# Nanobody design against an SMI1/KNR4 family protein from Bacillales

Target sequence: MRGKKFPRELKQFYNEIGYGFVCKSIESRFNRIMGPGSVLDFINGEDIYLDDIRLDHYTDENELVFYEVSELSCLVMNLDEEDTDGCCPIYYEGDLIANSLEDFLRKMNRNPNYYLKK

Starting nanobody (numbered sequentially, not by an antibody scheme): EVQLVESGGGVVQPGGSLRLSCAASGSISGFNVLAWYRQAPGKQRELVALIFSSGRTYSADSVKGRFTISRVNAKDTVYLQMNSLRPEDTALYYCYMERGGDSGLGFYWGQGTLVTVSS

A model of the two together, with the target as the first chain:
């Protein structure tokens, strides 16, 4: 890996649960937890991410891109802030949105239409 | 619940200029990604330009140097300045915004404003 490590919580998630699409909303065609291969491909600018416009924006070595919000943006884990339980806080463009992957998934699962209709 | 309304489209001659506006019904200071898309007849929708909350911008290669995205938070408005317009810029232009929050992520689209470049 190019100087980035998977936090322990993320490794456990990959091993025990998997990865893939999170939301059922037809208006959000992404909302995807990237698999470990995709995370590495994004870091390296390879495969499906070759010439991806997000590569020039997500360049911080202390952040790990693990989730595709849209064709324009991603969520990152802050690797400098990994706690003793192996959890990293999750940020969306500088805004803290969850204290761990589990916290993020619990929030997302609680209301599958949270961003739209109400 | 946030509504986006585009304006400023119209008919213009090649080489002309237009400024598109996207007014939000609420504050845009909480939005993290703001963008303009376009869709020409018979084509897929494509990204034209985007601006992140950091102020960093991107423009598609087809419009680079000619189109500039900007935001004015005090007016809750995103702009697209379009210069040196060409017939191939003819399209329906859409405003798009994203934000995060305690309940997750939100995605918002406008209804579009038509730009026609012809003599």
């Amino acid at each position: 890996m190019r100087g980035k490590k998977f936090p322990r919580e993320l490794k456990q998630f990959y091993n025990e649960i998997g990865y893939g699409f999170v939301c059922k909303s037809i208006e959000s065609r992404f909302n995807r937890i990237m698999g470990p291969g995709s995370v590495l491909d994004f870091i390296n600018g390879e495969d499906i991410y070759l010439d991806d416009i997000r590569l020039d924006h997500y360049t911080d070595e202390n952040e790990l891109v693990f989730y595709e919000v849209s064709e324009l943006s991603c969520l990152v884990m802050n690797l400098d802030e990994e706690d003793t339980d192996g959890c990293c806080p999750i940020y969306y463009e500088g805004d803290l949105i969850a204290n761990s992957l589990e916290d993020f998934l619990r929030k997302m699962n609680r209301n599958p239409n949270y961003y739209l209709k109400k | 619940e946030v509504q986006l309304v585009e304006s400023g489209g119209g008919v213009v001659q090649p080489g002309g200029s237009l400024r598109l506006s996207c007014a939000a019904s609420g504050s845009i200071s909480g939005f993290n990604v703001l963008a303009w898309y376009r869709q020409a007849p018979g084509k897929q929708r494509e990204l034209v330009a985007l601006i992140f909350s950091s102020g960093r911008t991107y423009s598609a290669d087809s419009v680079k140097g000619r189109f500039t995205i900007s935001r004015v938070n005090a007016k809750d408005t995103v702009y697209l300045q379009m210069n040196s317009l060409r017939p191939e810029d003819t399209a329906l232009y859409y405003c798009y915004m994203e934000r995060g929050g305690d309940s997750g992520l939100g995605f918002y689209w406008g209804q579009g404003t038509l730009v026609t470049v012809s003599s």

All structures and binding outcomes here come from computed predictions of the interface, with nothing measured.

## CDR1, CDR3 and the target strands

The first variant carries L105I in CDR3, where the binder's Leu105 rests against target Val69 and Tyr92. Computed binding is essentially unchanged, and the starting sequence remains the working design. Isoleucine reaches the same two residues, so this contact seems indifferent to where the side chain branches.

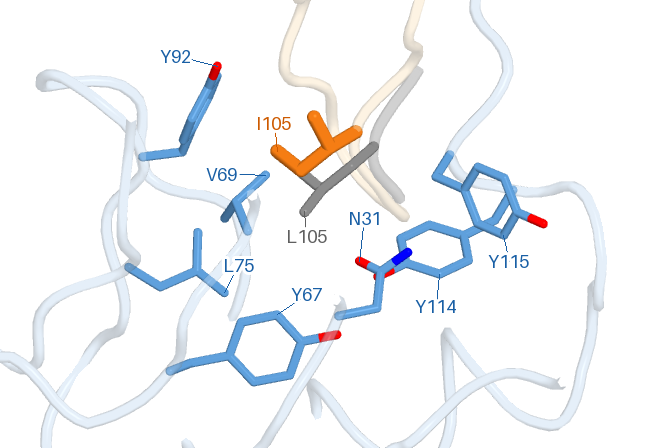
L105I near target Val69 and Tyr92, with the old side chain in gray, the new one in orange and target residues in blue. Each close-up shows one of several predicted models, with close polar atoms joined by dashes; the discussion ignores those that don't recur across predictions.

A35L enlarges a CDR1 alanine that only grazes target Leu72. The substitution is predicted to destabilize the complex severely. No reliable pose emerges, perhaps because there is too little room for leucine.

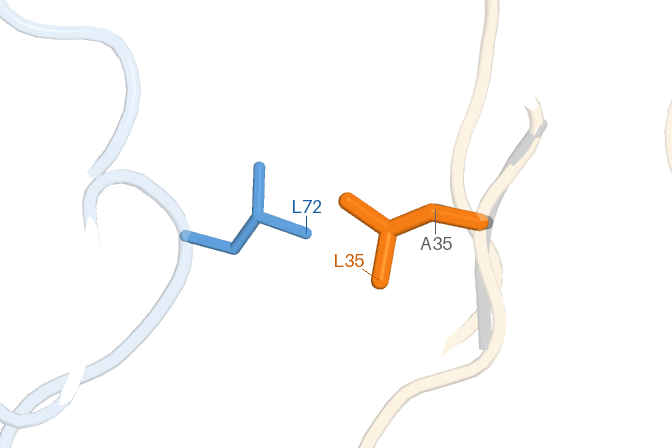
A35L overlaid on the earlier pose, beside target Leu72.

E98M replaces the CDR3 glutamate that hydrogen bonds to target Ser70, Ser73 and Tyr92. Computed binding goes down sharply, and the binder can no longer be placed with confidence. Methionine has a similar reach, but probably cannot satisfy these hydroxyl-bearing residues as a carboxylate does.

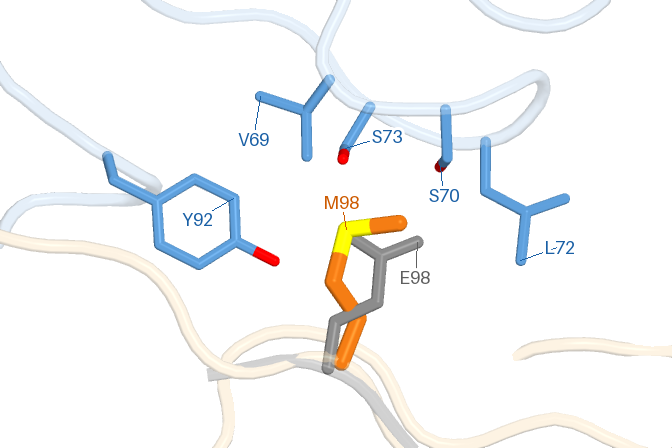
E98M overlaid on the earlier pose, among target Ser70, Ser73 and Tyr92.

A35G removes the methyl group with which the binder brushes target Leu72. This variant underperforms badly in silico and has no dependable pose. So faint a contact hardly explains the loss. Since leucine also fares poorly, alanine may fill a small space exactly while keeping the backbone steadier than glycine would.

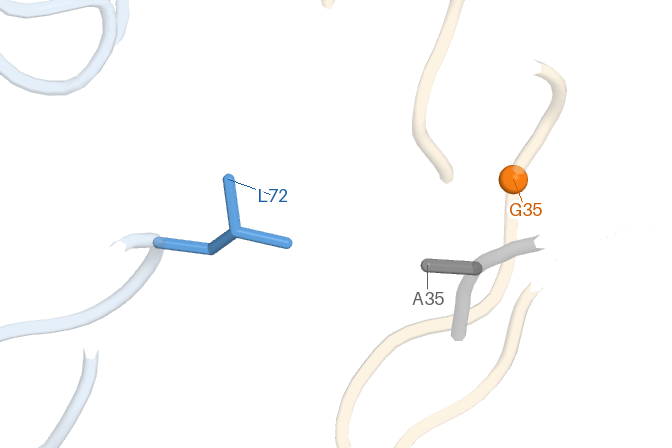
A35G beside target Leu72.

S103Y puts an aromatic ring in place of a CDR3 serine that skims target Tyr114. The predicted effect is neutral, and the working design stands. The tyrosine lies against target Lys117, a contact that is probably too peripheral to add much.

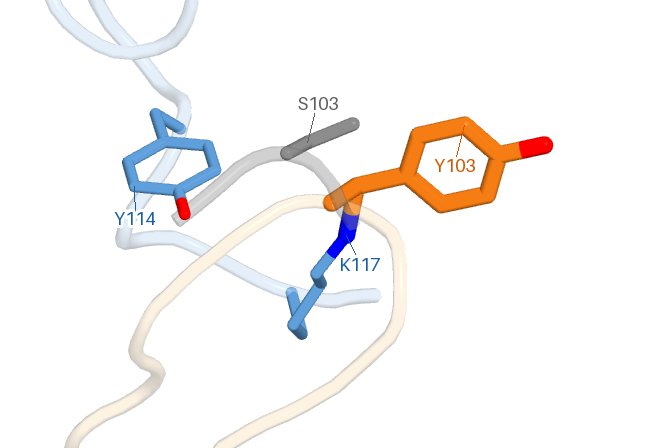
S103Y with target Tyr114 and Lys117.

V33F/E98D/S103R alters the valine against target Leu72, the glutamate bonded to target Ser70, Ser73 and Tyr92, and the serine near target Tyr114. The modelled interface deteriorates drastically, leaving no trustworthy pose. Aspartate may be too short for the hydrogen bonds, or phenylalanine may crowd Leu72, but the three effects cannot be separated.

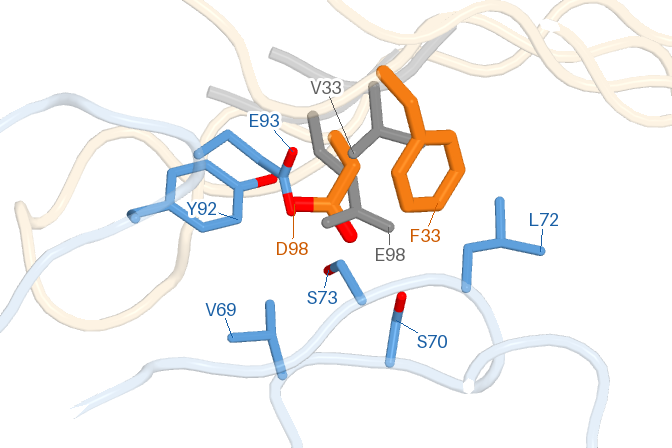
E98D and V33F overlaid on the earlier pose, near target Ser70, Leu72, Ser73 and Tyr92.

## CDR2 and the neighbouring loops

F52I/Y58L/E98Q swaps out two CDR2 rings: Phe52, against target His57 and Glu93, and Tyr58, against target Ile53. It also turns the hydrogen-bonding Glu98 into an amide. The predicted effect is strongly negative, and the binding mode is unresolved. Every variant that changes Glu98 has fared poorly, though the missing rings could also be responsible here.

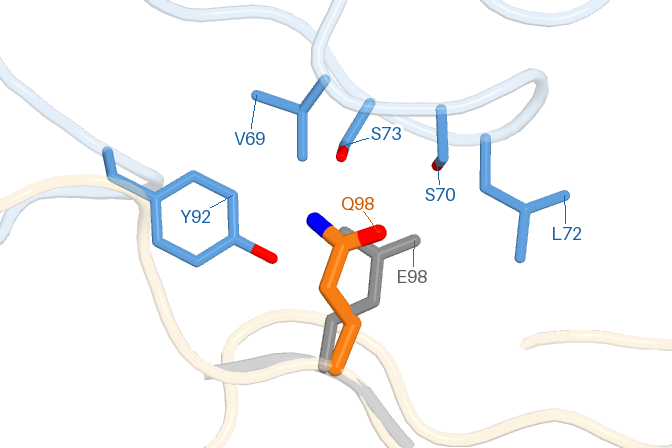
E98Q overlaid on the earlier pose, facing target Ser70, Ser73 and Tyr92.

In N32H/L105I/F107H, the binder's Asn32 starts out against target Tyr92 and Glu93, hydrogen bonded to the Tyr92 backbone and to Asp95. Leu105 and Phe107 both touch target Val69. Computed binding goes down, with no convincing pose. L105I is neutral alone, so suspicion falls on one of the histidines or on the combination.

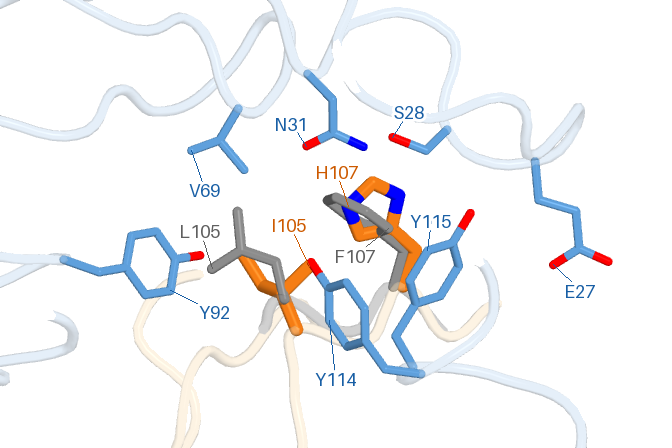
L105I and F107H overlaid on the earlier pose, near target Val69 and Tyr92.

S53T/Y58D/G104R changes a serine lightly touching target Glu93, the tyrosine against target Ile53, and a glycine just within reach of target Met108 and Tyr114. The variant underperforms by a wide margin in silico, and its position on the target is uncertain. One plausible cause among the three is the aspartate, a poor partner for a hydrophobic isoleucine.

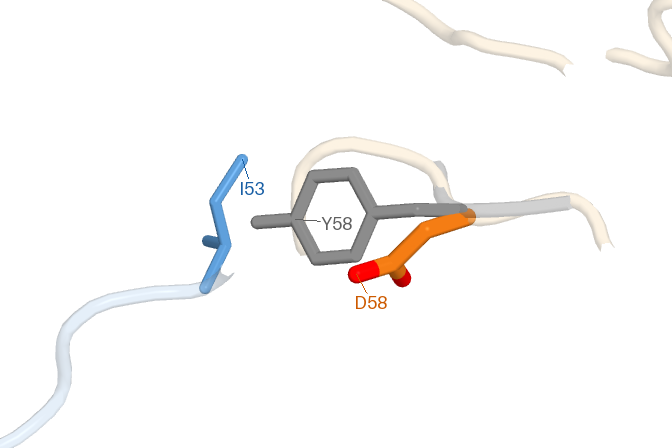
Y58D overlaid on the earlier pose, next to target Ile53.

R56I replaces a CDR2 arginine that lies along target Asp56 and His57 and hydrogen bonds to the Asp56 backbone. The substitution is predicted to destabilize the complex. Isoleucine makes only glancing contact with His57, and the binder's Leu105 loses target Tyr92. A short, nonpolar side chain probably cannot match arginine's reach or its hydrogen bonding.

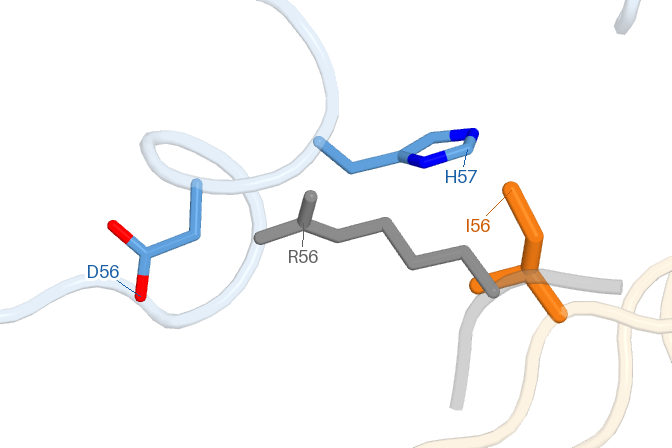
R56I with target Asp56 and His57.

F52N puts a small amide where the binder's phenylalanine meets target His57 and Glu93. Computed binding drops steeply, and the prediction settles on no firm pose. The likely reason is the loss of a broad, flat surface against the histidine.

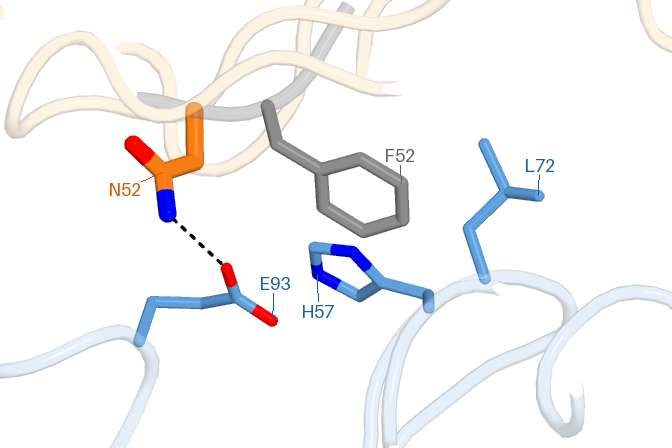
F52N near target His57, Leu72 and Glu93.

F52Y adds a hydroxyl to that same ring between target His57 and Glu93. The modelled interface improves, and this variant becomes the working design. Tyrosine keeps the His57 contact and gains a hydrogen bond to the backbone of target Leu72, while the binder's Glu1 now touches target Lys118. Position 52 appears to need a ring, and to benefit when that ring can also donate a hydrogen bond.

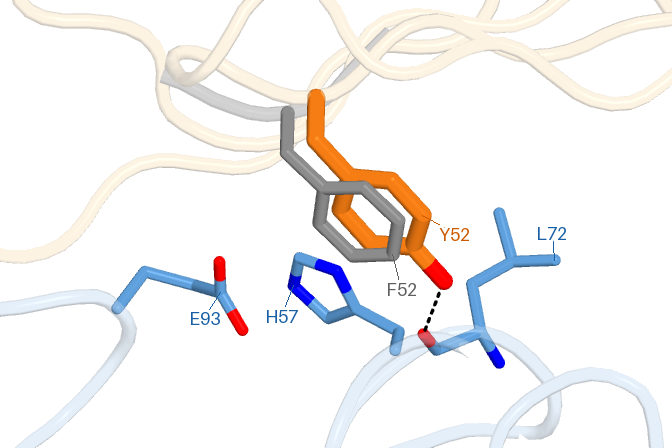
F52Y near target His57, Leu72 and Glu93.

## CDR3 and the target's C-terminal end

N32H/R99G/F107V changes three binder residues. In the working design, Asn32 contacts target Tyr92, Glu93 and Asp95, and Arg99 presses against the similarly charged target Lys117. Phe107 spans target Arg29, Val69, Tyr115 and Leu116. The variant outperforms in silico, and all three substitutions are carried forward.

Histidine preserves the contacts at position 32, including the Asp95 hydrogen bond, while Val107 keeps only Arg29. The pose shifts, and the binder's Gly100 forms a main-chain hydrogen bond with the backbone of target Leu116. Binder Leu105 leaves target Val69 and Tyr92, and Glu1 leaves target Lys118. Relief of charge repulsion and a more flexible loop could explain the gain, although no substitution is isolated.

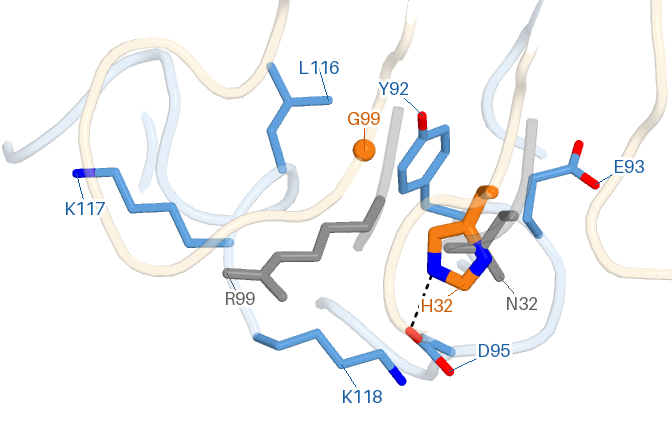
N32H and R99G with target Tyr92, Asp95, Leu116 and Lys117.

G104E adds an acidic side chain to a CDR3 glycine that now has no lasting contact with the target. Computed binding holds level, so the glycine stays. The new residue makes a backbone hydrogen bond to target Asn113, which apparently counts for little at the edge of the site.

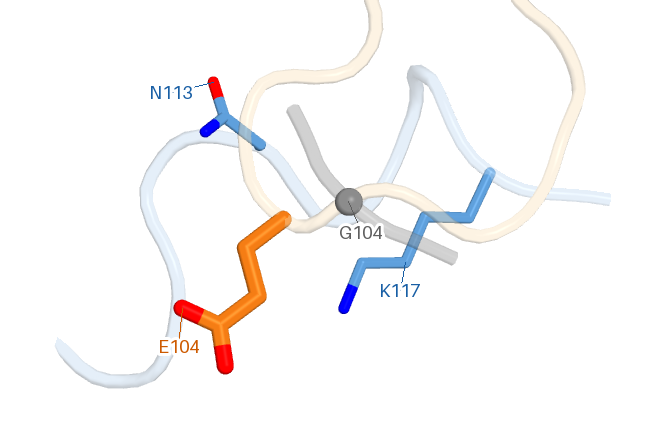
G104E near target Asn113 and Lys117.

S54Y/G101Y/V107S replaces a serine grazing target His57, a glycine at the fringe of target Lys117 and Lys118, and the valine against target Arg29. The combination is predicted to destabilize the complex greatly. Even so, binder Tyr101 meets Lys118 and Ser107 hydrogen bonds to Arg29. Binder Tyr54 only skims target Glu93, and Arg56 loses His57. These contacts do not account for so large a drop.

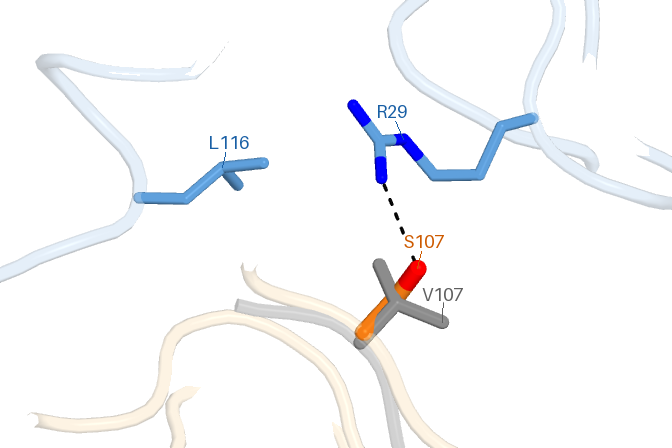
V107S with target Arg29 and Leu116.

## The Leu72 patch and the CDR3 rim

L50V shortens a CDR2 leucine that sits against target Leu72. Computed binding goes up, and the substitution joins the working design. Valine still touches Leu72. The binder's Tyr58 gains contact with target Asp56 and His57 and a hydrogen bond to the Asp56 backbone, while Arg56 lets go of His57. The smaller side chain may allow CDR2 to settle more snugly against this helix.

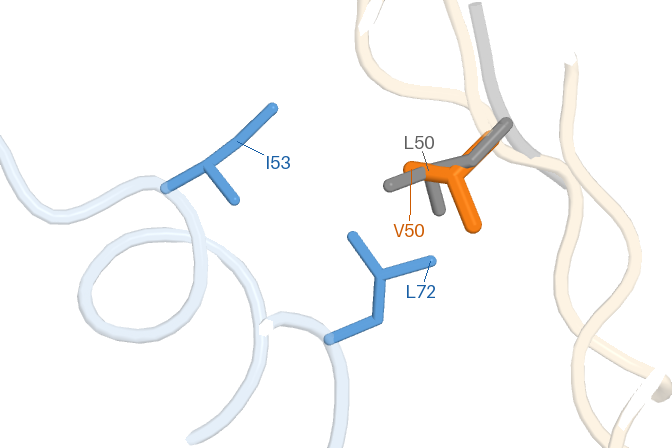
L50V with target Ile53 and Leu72.

G99R/S103K/G106D introduces three charges into CDR3. The old residues make only faint contacts: Gly99 with target Tyr92, Leu116 and Lys118, Ser103 with target Lys117, and Gly106 with target Leu116. The modelled interface deteriorates markedly. None of the new side chains engages firmly, and the pose moves. Binder Tyr58 gains a hydrogen bond to target His57, but His32 loses its bond to target Asp95, and Tyr37 and Val50 come off target Leu72. Repulsion between the restored arginine and the target's lysines would fit the earlier result with R99G, though neither variant tests it alone.

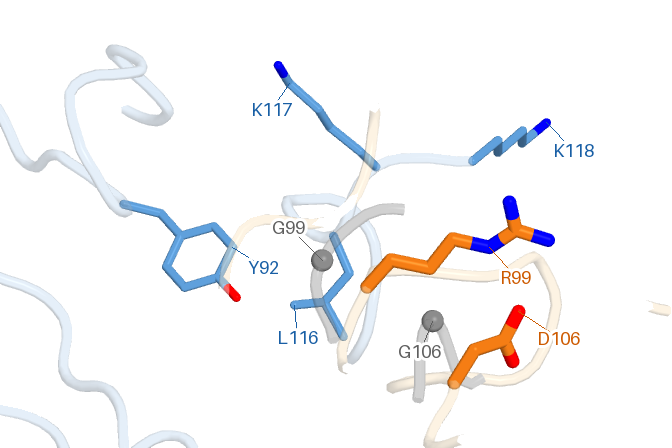
G99R and G106D near target Leu116, Lys117 and Lys118.

G100Y/D102L/G106S alters the glycine bonded to the backbone of target Leu116, along with an aspartate and a glycine lightly touching target Lys117 and Leu116, respectively. The predicted effect is negative. In a shifted pose, binder Tyr100 lies against target Tyr92 and Ile97, while Leu102 and Ser106 find no steady partner. Binder Leu105 trades target Ile26 for Val69, and Val107 loses target Arg29. The new ring contacts may not repay the lost backbone bond, but any of the three substitutions could contribute.

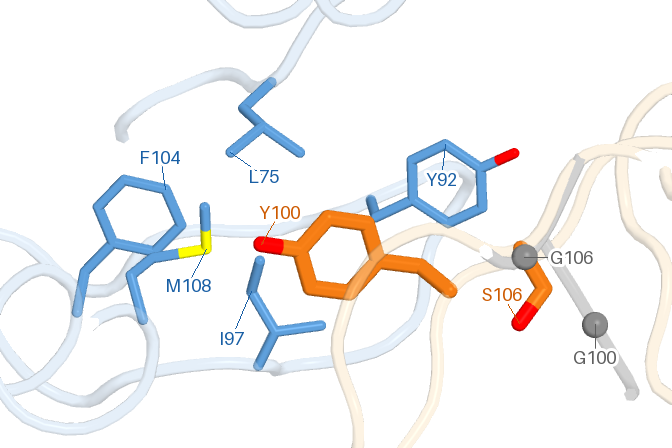
G100Y and G106S near target Tyr92, Ile97 and Met108, with the old binder overlaid on the new pose.

L105D puts a charge on the CDR3 residue that now leans on target Ile26. There is no appreciable change in computed binding, and leucine is retained. Aspartate keeps the Ile26 contact and adds a backbone hydrogen bond to target Arg29. Taken with L105I, this suggests a tolerant position.

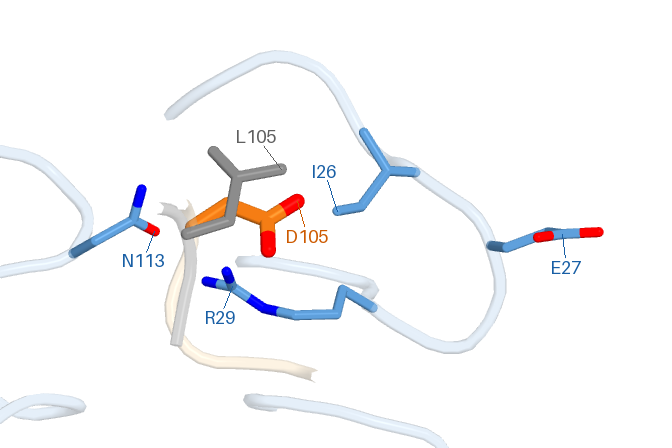
L105D with target Ile26 and Arg29.

## The whole interface

The best design carries N32H/L50V/F52Y/R99G/F107V. It far outperforms the starting nanobody in silico, although its modelled interface is only moderately confident.

Final sequence: EVQLVESGGGVVQPGGSLRLSCAASGSISGFHVLAWYRQAPGKQRELVAVIYSSGRTYSADSVKGRFTISRVNAKDTVYLQMNSLRPEDTALYYCYMEGGGDSGLGVYWGQGTLVTVSS

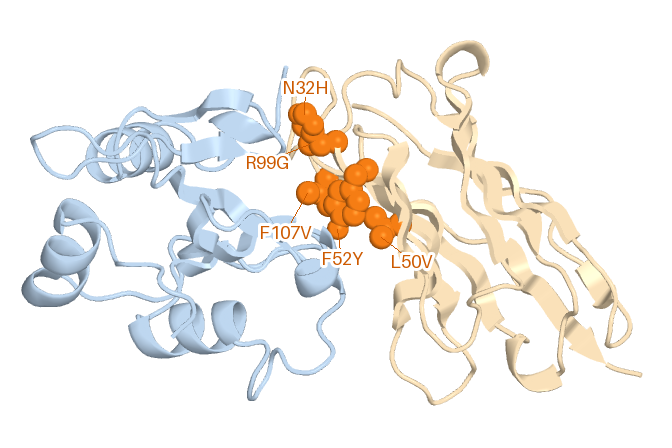
The final complex, with the target in pale blue, the binder in pale orange and side chains that differ from the start as orange spheres.

The predictions favor a close hydrophobic fit around target Leu72, supplied by binder Val33, Tyr37, Leu47, Val50 and Tyr96, with Tyr37 also hydrogen bonding to target Glu71. Valine is preferred to leucine at position 50, and nearby position 35 favors alanine over both glycine and leucine.

Next to this patch, target Ser70, Ser73 and Tyr92 appear to need the carboxylate of binder Glu98. Asparagine or histidine at position 32 can supply the hydrogen bond to target Asp95. In CDR2, the predictions favor tyrosine at 52, which reaches target His57 and the Leu72 backbone. The tyrosine at 58, lying along the Ile53–His57 helix, also looks worth keeping.

Near the target's lysine-rich tail, the favored design has glycines at 99 and 100 and a backbone bond to target Leu116. Single substitutions at binder positions 103 to 105 make little predicted difference, even when they add contacts. The changes to avoid, on these predictions, are replacing Glu98, resizing Ala35, removing the ring at 52, putting isoleucine in place of Arg56 and, more tentatively, placing positive charge beside target Lys117 and Lys118.